Replacements in a nanobody modelled against a PPOX class oxidoreductase

The target was a TIGR03618 family F420-dependent PPOX class oxidoreductase from an Actinomycetes bacterium.

Target sequence: MNHLDAIDPELFNNPFATLTTLGAGGDPQMTAVWFRVEDGKILISATARRRKVKNLMADPRCSLFIFHPTTGDYCVELRGTAQVVDDADYAIADLISPRYNADFRGFDSPTDRRMGIIVTPERVIVTDVRAH

Starting nanobody (VHH) binder, numbered sequentially: QVQLAETGGGLVQPGGARTLSCAASESLSIFEFVGWYRQAPGKPRELVAEIYSDGEINYGDSLKGRFTISRDNAANTVNLQMNNLAPEDTALYYCNAILENSPPEEKYWGQGTQVTVSS

Co-folded model of the target and the binder:
């Protein structure tokens, strides 16, 4: 099932999402991320030493939160699981970066290992209480 | 902007000890991790040690036990204690930090401090 099919795509026009991952003992970490919606999944790029990547490799459960770009009365909470994959060829990164006019290769030093984070939605809650 | 300044380099005798210090222009609390890297002539840059905001510490291969990283919140520094130094440890040592809450990943590097172990 594609949990994203019924969601107004305008919600994903916000350039930033908030990603929550779980550390040791269930300790939550929340960070802002660049993202791309692709085939019912959410793509995120990060290097292997980031806490969010280490968290997801140990516990794949995560949530993602997005406000509509112009109003906080319209938002989505996405709960699901993430797969972390090696992105040494920047294939996932290159799907994400054009929206931000950026190139992830320019951020990385020789000691960095670029990873892809592929979030599969399992529960999606859209809240729309905008006045008409 | 964020600036990192390394101190503590210099000439040292084999078997000697030295502490490197990385001072940040902003509170250490904004970084997900701060680490030390080194590059010897003709070799790739390699991780020496890193300390995460949650206290997790990682060392480069074969360096654990001789090198110790610590955070001094009062001085706003991340320190690298190096013991039993050998000529193989001769390198330019760099401080590196990454912001916890910035998309994209924003990294900062110091200028480096040279450690030279005499033969």
């Amino acid at each position: 099932m594609n949990h994203l099919d019924a969601i107004d795509p305008e919600l994903f026009n916000n350039p930033f999402a908030t990603l929550t991952t779980l550390g040791a003992g269930g300790d939550p970490q929340m960070t802002a991320v660049w993202f791309r919606v692709e085939d019912g999944k959410i793509l995120i790029s990060a290097t292997a030493r980031r806490r969010k990547v280490k968290n997801l490799m140990a516990d794949p459960r995560c949530s993602l939160f997005i406000f509509h770009p112009t109003t906080g009365d319209y938002c989505v909470e996405l709960r699901g699981t993430a797969q972390v994959v090696d992105d040494a060829d920047y294939a996932i990164a290159d799907l994400i970066s054009p929206r931000y006019n950026a190139d992830f290769r320019g951020f990385d030093s020789p000691t960095d290992r670029r990873m892809g984070i592929i979030v599969t939605p399992e529960r999606v809650i859209v809240t729309d209480v905008r006045a008409h | 902007q964020v600036q990192l300044a390394e101190t503590g380099g210099g000439l040292v005798q084999p078997g000697g000890a030295r502490t490197l210090s990385c001072a940040a222009s902003e509170s250490l609390s904004i970084f997900e991790f701060v680490g030390w890297y080194r590059q010897a002539p003709g070799k790739p840059r390699e991780l020496v040690a890193e300390i995460y905001s949650d206290g997790e510490i990682n060392y480069g291969d074969s360096l654990k036990g001789r090198f110790t990283i610590s955070r001094d919140n009062a001085a706003n520094t991340v320190n690298l204690q190096m013991n039993n130094l050998a000529p193989e440890d001769t390198a330019l040592y760099y401080c590196n930090a990454i912001l916890e809450n910035s998309p994209p990943e924003e990294k900062y590097w110091g200028q480096g401090t040279q450690v030279t172990v005499s033969s």

All structures and binding effects described here were predicted by computation, and none was measured.

With Y to D at position 52 and L to F at position 99, the binder was predicted to hold the target more weakly than the starting baseline did. In CDR2, Y52 had rested against target R49 and hydrogen-bonded to its backbone and to target K54, whereas the shorter aspartate made no steady contact. In CDR3, F99 lacked the backbone hydrogen bond from L99 to target R50. Either loss could have mattered, and neither replacement was kept.

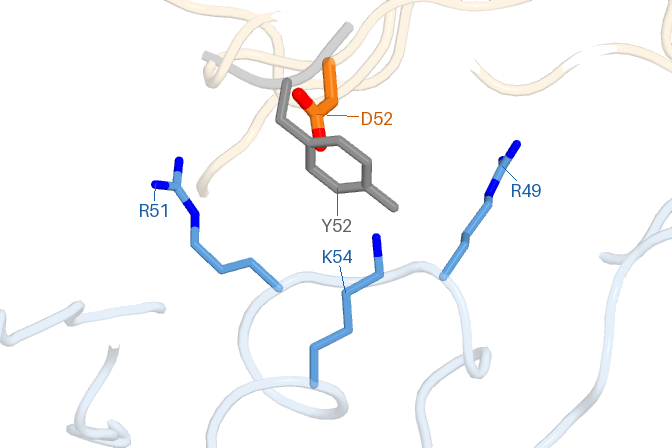
Y to D at position 52, with the old side chain in gray, the new one in orange, and target R49, R51 and K54 in blue. These views use one predicted model apiece and draw its polar contacts as dashes; some don't hold up in repeat predictions, and the text doesn't count them.

For E to W at position 32 with E to F at position 56, the prediction was far worse binding than the baseline. In CDR1, W32 still lay against target R50 but lacked the glutamate's salt bridge to it and hydrogen bond to the target R51 backbone. In CDR2, F56 gave up salt bridges to target R51 and K54. The pair, which probably suited this basic patch poorly, was discarded.

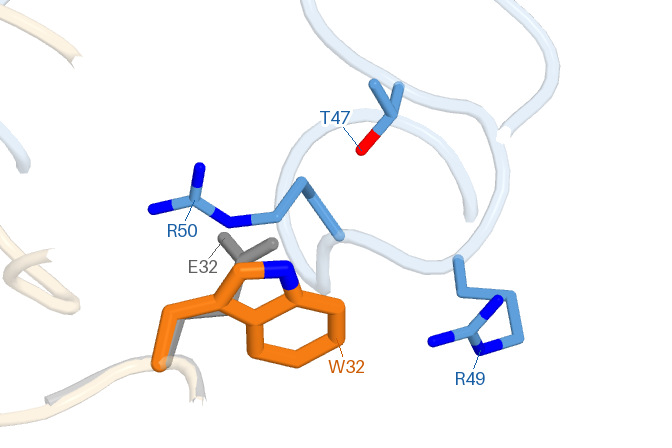
E to W at position 32, with the old binder laid onto the new pose, near target T47, R49 and R50.

The mutant with E to I at position 105 had lower computed affinity than the baseline. This CDR3 glutamate had formed salt bridges with target R50 and R114 and hydrogen bonds with target T47. Isoleucine instead leaned on target W34 and F107. The new nonpolar contact apparently did not make up for the lost polar network, and E105 was retained.

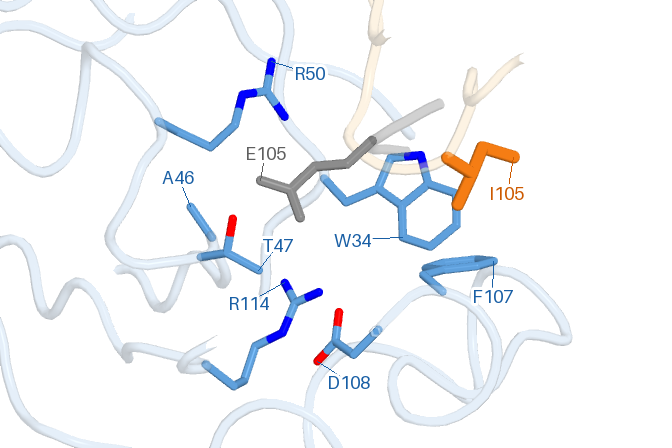
E to I at position 105, among target W34, T47, R50, F107 and R114.

Next, D to I at position 54 was examined, and it diminished predicted binding. In CDR2, a salt bridge to target R51 became a simple contact with the same arginine, and binder E56 also lost its bridge to R51. This suggested that the arginine was better served by an opposite charge than by a hydrophobic neighbour. The baseline was unchanged.

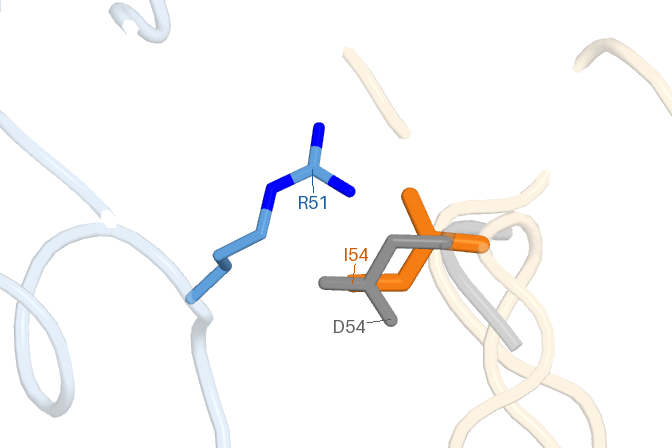
D to I at position 54, beside target R51.

Taken together, P to L at position 103 and E to A at position 106 were expected to give tighter binding than the baseline. In CDR3, leucine occupied the same hydrophobic patch as proline, made of target F16, A32, V33 and W34, while position 106 had no steady target contact before or after. Binder N101 gained a hydrogen bond to the target M30 backbone and contact with target T31, although binder E105 lost its hold on target T47. The loop may have settled more favorably, but neither replacement could be credited alone. This mutant became the baseline.

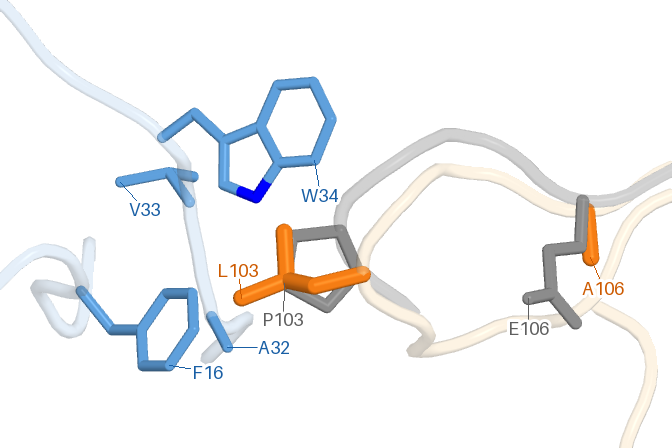
P to L at position 103 and E to A at position 106, with target F16, A32, V33 and W34.

Replacing N with F at position 101 hurt modelled binding. The CDR3 asparagine had hydrogen-bonded to the backbone of target M30 and A32 and touched T31 between them. Phenylalanine found no steady partner, and binder E100 lost its hydrogen bond to target Q29. A small amide seemed better matched to this strand than a ring without polar groups, and N101 stayed.

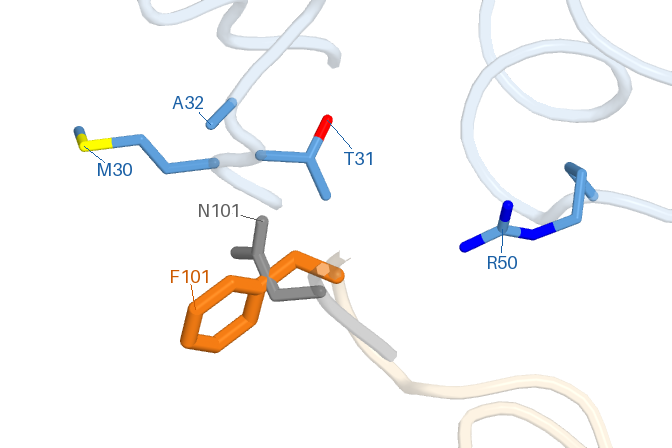
N to F at position 101, near target M30, T31, A32 and R50.

When I to G at position 98 and K to R at position 107 were applied, binding was predicted to weaken greatly. Within CDR3, glycine only grazed target R50, against which isoleucine had rested. R107 kept the lysine's bonds to target S109 and D112, but lost its hydrogen bond to the target F107 backbone and brought positive charge near target R49. Repulsion and a looser loop were both plausible causes, and the mutant was dropped.

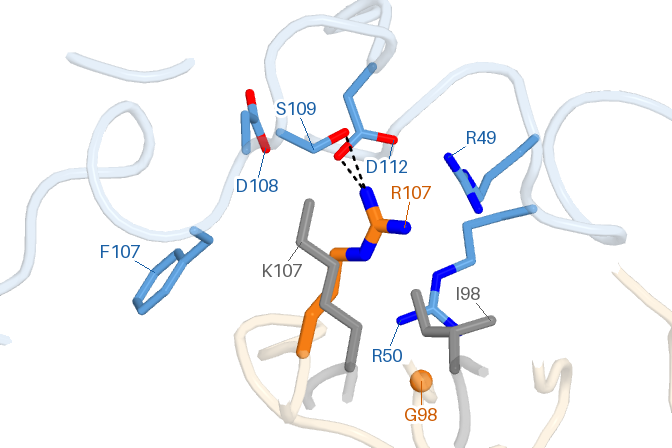
K to R at position 107 and I to G at position 98, with target R49, R50, F107, S109 and D112.

For L back to P at position 103 with P to N at position 104, the computed verdict was worse than the baseline. Both CDR3 positions kept their partners, with N104 lying against target W34 and F107. Binder E105 recovered its hydrogen bonds to target T47, while binder N101 lost its bond to target M30, partly undoing the earlier rearrangement. This was consistent with a preference for leucine at 103 but did not isolate it. L103 and P104 remained.

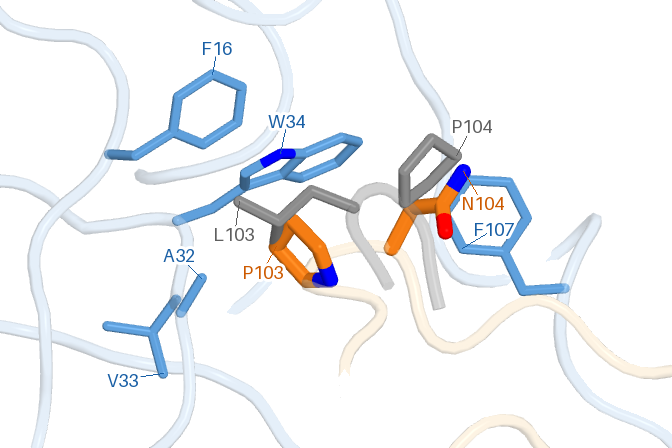
L to P at position 103 and P to N at position 104, with target F16, A32, V33, W34 and F107.

In the modelled complex, I to D at position 98 enhanced affinity. The aspartate only brushed target T47 and R50 and formed no salt bridge, so its own contacts did not explain the gain. Nearby, binder N96 acquired a hydrogen bond to target R49, and a negative charge may have been broadly favorable near these arginines. D98 was carried into the new baseline.

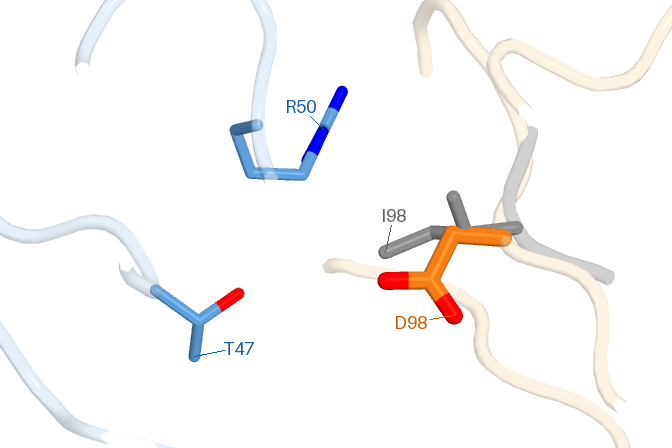
I to D at position 98, near target T47 and R50.

The next mutant combined E to R at position 56 with D to E at position 98, and predicted binding was diminished. R56 lost the salt bridges to target R51 and K54, as might be expected of a charge reversal. The longer E98 did form a salt bridge with target R50, but also lay near the acidic target D112. That new bridge evidently did not offset the costs, and the pair was not kept.

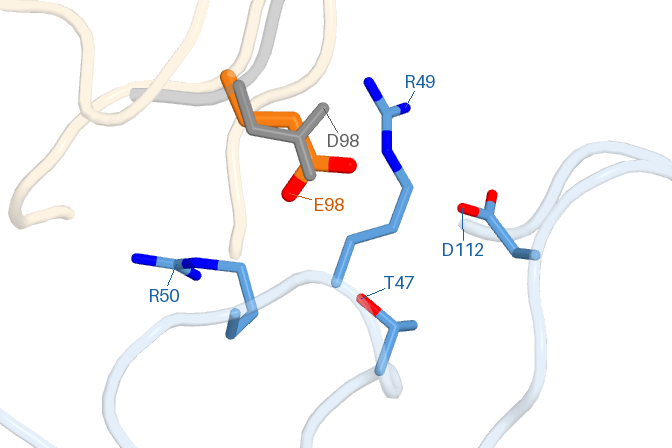
D to E at position 98, among target T47, R49, R50 and D112.

As a pair, E to Y at position 32 and N to R at position 96 were expected to make binding far weaker than the baseline. Tyrosine contacted target R49 and R50 but lost the salt bridge to R50 and the hydrogen bonds to target Q29 and the R51 backbone. In CDR3, R96 reached target S109 and D112, yet placed a like charge beside target R49, where asparagine had made a hydrogen bond. Both replacements plausibly worsened the charge match, and both were rejected.

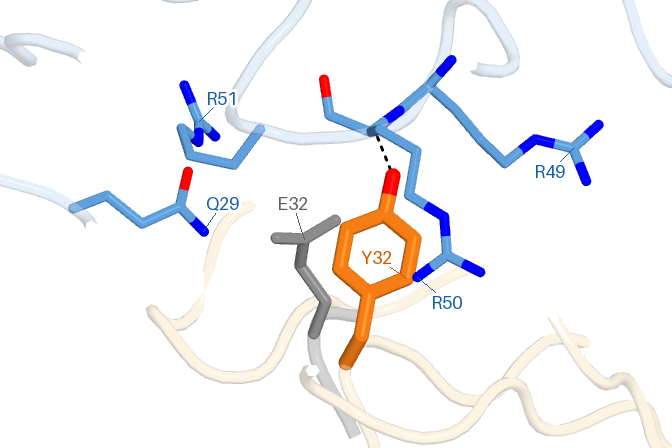
E to Y at position 32, with target Q29, R49, R50 and R51.

The replacement of K with Q at position 107 hurt computed binding. Lysine had formed salt bridges with target D108 and D112, whereas glutamine offered hydrogen bonds to target D112 and the target F107 backbone. Although this removed a like charge near target R114, attraction to the acidic loop appeared to be worth more. The binder kept K107.

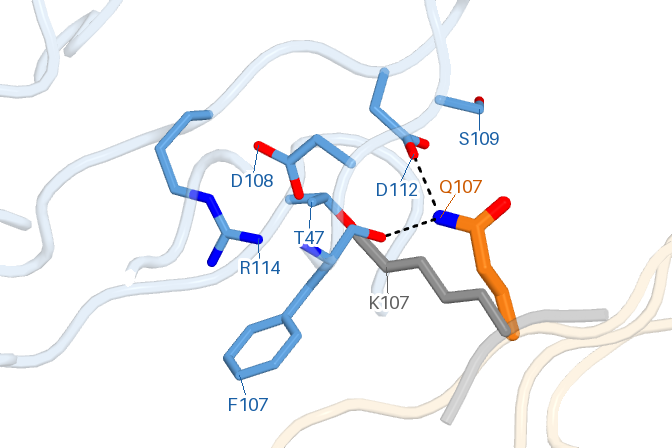
K to Q at position 107, near target F107, D108, D112 and R114.

With E to D at position 32, the hold on the target was predicted to strengthen. Aspartate kept the salt bridge to target R50 and the hydrogen bond to the target R51 backbone, giving up the bond to target Q29. Binder F33 and D98 now nestled against R50, and binder Y52 against R51. The shorter acid may have let the surrounding loops sit closer while preserving the charge pairing. This mutant became the baseline.

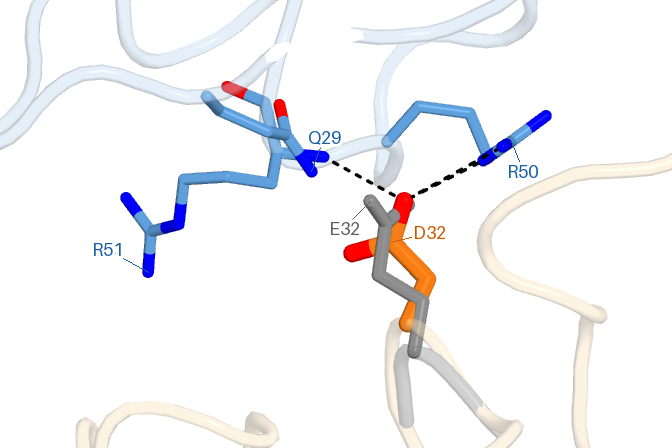
E to D at position 32, beside target Q29, R50 and R51.

For D to P at position 32, the predicted result was far worse than the baseline. The mutant could not be placed reliably on the target, so no new contacts could be assigned. Proline removed the charge that had paired with target R50, and its ring may also have distorted CDR1. D32 was retained.

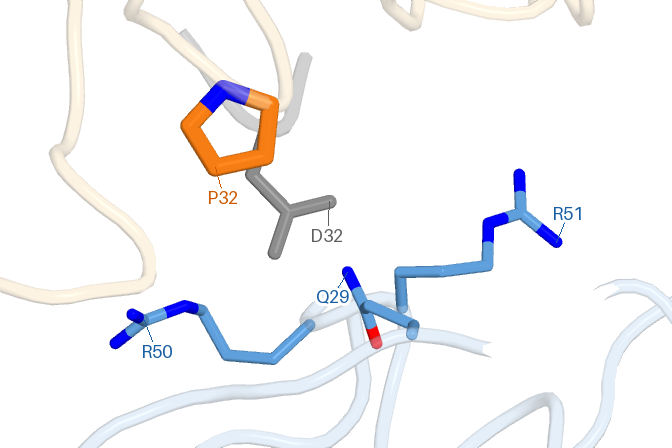
D to P at position 32, with target Q29, R50 and R51.

The mutant with E to P at position 56 had greatly reduced modelled affinity. Proline touched target R51 but could not reproduce the salt bridges to it and to target K54. Binder E50 and Y52 also lost their bonds to K54, suggesting that the damage spread through CDR2, whether from the missing charge or a constrained backbone. The replacement was discarded.

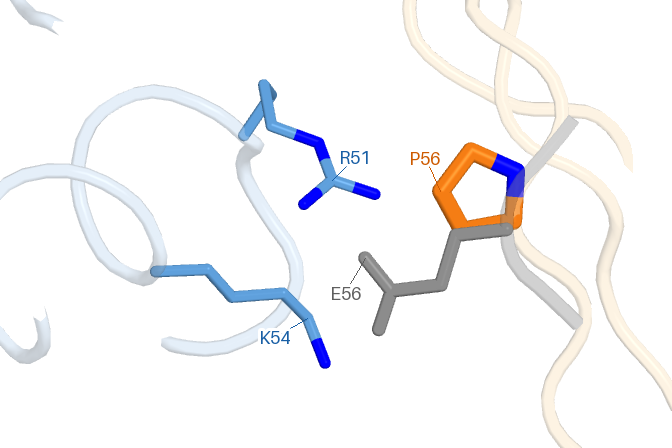
E to P at position 56, near target R51 and K54.

G to D at position 35 was then examined with K to Y at position 107, and predicted binding fell sharply. In CDR1, D35 gained a salt bridge to target R49, which glycine had scarcely reached, but binder D32 and F33 no longer sat snugly against target R50. Y107 stayed against target F107 and D112 without the lysine's salt bridge. Crowding at 35, lost charge at 107 or both could have been responsible, and the baseline stood.

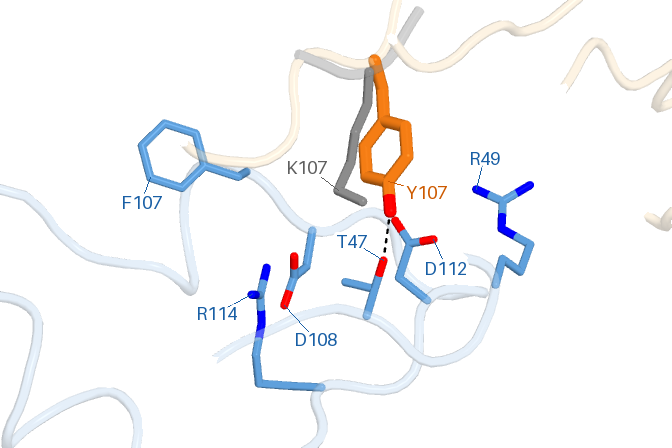
K to Y at position 107, among target T47, F107, D112 and R114.

Taken together, F to K at position 33 and L to Y at position 103 were expected to give far looser binding than the baseline. No dependable arrangement of the complex emerged, leaving any explanation tentative. Lysine would bring positive charge to where phenylalanine had lain against target R49 and R50, and tyrosine might be too large or polar for the patch around target F16 and W34. Neither was adopted.

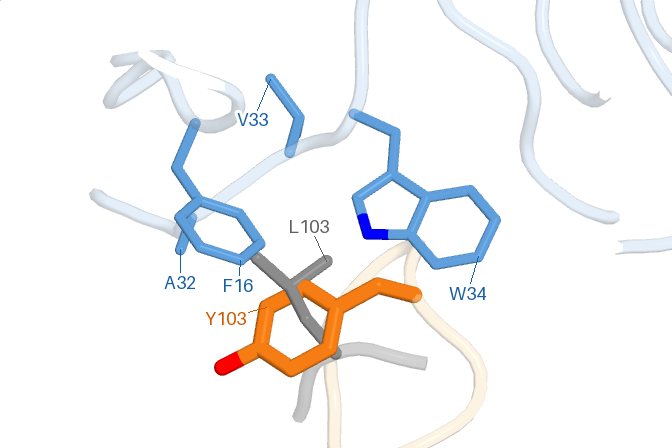
L to Y at position 103, with target F16, A32, V33 and W34.

Replacing F with M at position 33 severely hurt computed binding. In CDR1, methionine kept contact with target R49 but not R50, and neighbouring binder D32 lost its salt bridge to R50. New contacts elsewhere, including a bridge from binder D98 to target R49, did not compensate. A flat, rigid ring probably supported these arginines better than a flexible chain, and F33 stayed.

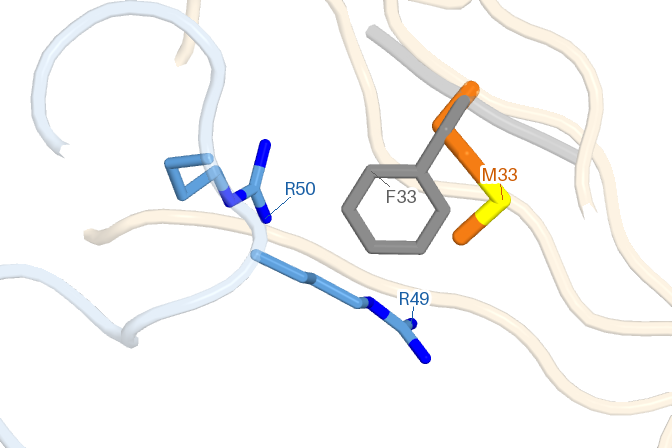
F to M at position 33, beside target R49 and R50.

The best design overall carried E to D at position 32, I to D at position 98, P to L at position 103 and E to A at position 106. It was predicted to bind far better than the starting nanobody, with a confidently modelled interface.

Final sequence: QVQLAETGGGLVQPGGARTLSCAASESLSIFDFVGWYRQAPGKPRELVAEIYSDGEINYGDSLKGRFTISRDNAANTVNLQMNNLAPEDTALYYCNADLENSLPEAKYWGQGTQVTVSS

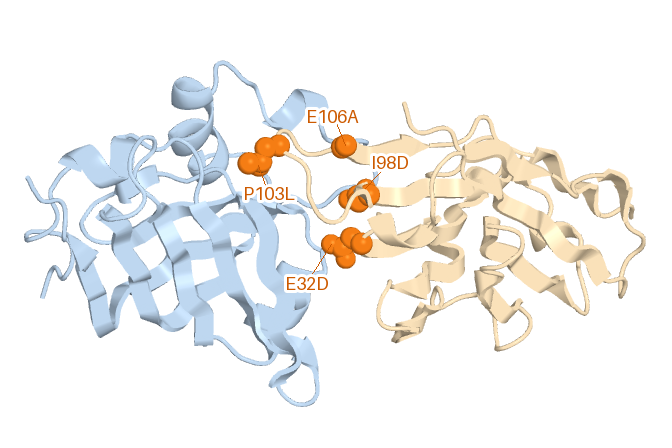
The whole final complex, with the target in pale blue, the binder in pale orange and the side chains that differ from the start as orange spheres.

Overall, the predictions favored a binder that surrounded target R49, R50, R51 and K54 with acidic and aromatic side chains. Binder D32, E50, D54 and E56 supplied the salt bridges, while F33 and Y52 lay against the basic residues. Aspartate was preferred to glutamate at position 32 and to isoleucine at 98. Further along CDR3, the favored arrangement had the N101 amide bonded to the target backbone at M30 and A32, nonpolar L103 and P104 on the patch around target W34, acidic E105 opposite target R114, and basic K107 opposite target D112. The predictions argued against proline at 32 or 56, methionine in place of the ring at 33, hydrophobic replacements at 54, 101 or 105, and loss of the charge at 107. Mutants that put positive charge near the basic patch also fared poorly, though each carried a second replacement, and a new salt bridge was no guarantee of improvement when established contacts were lost.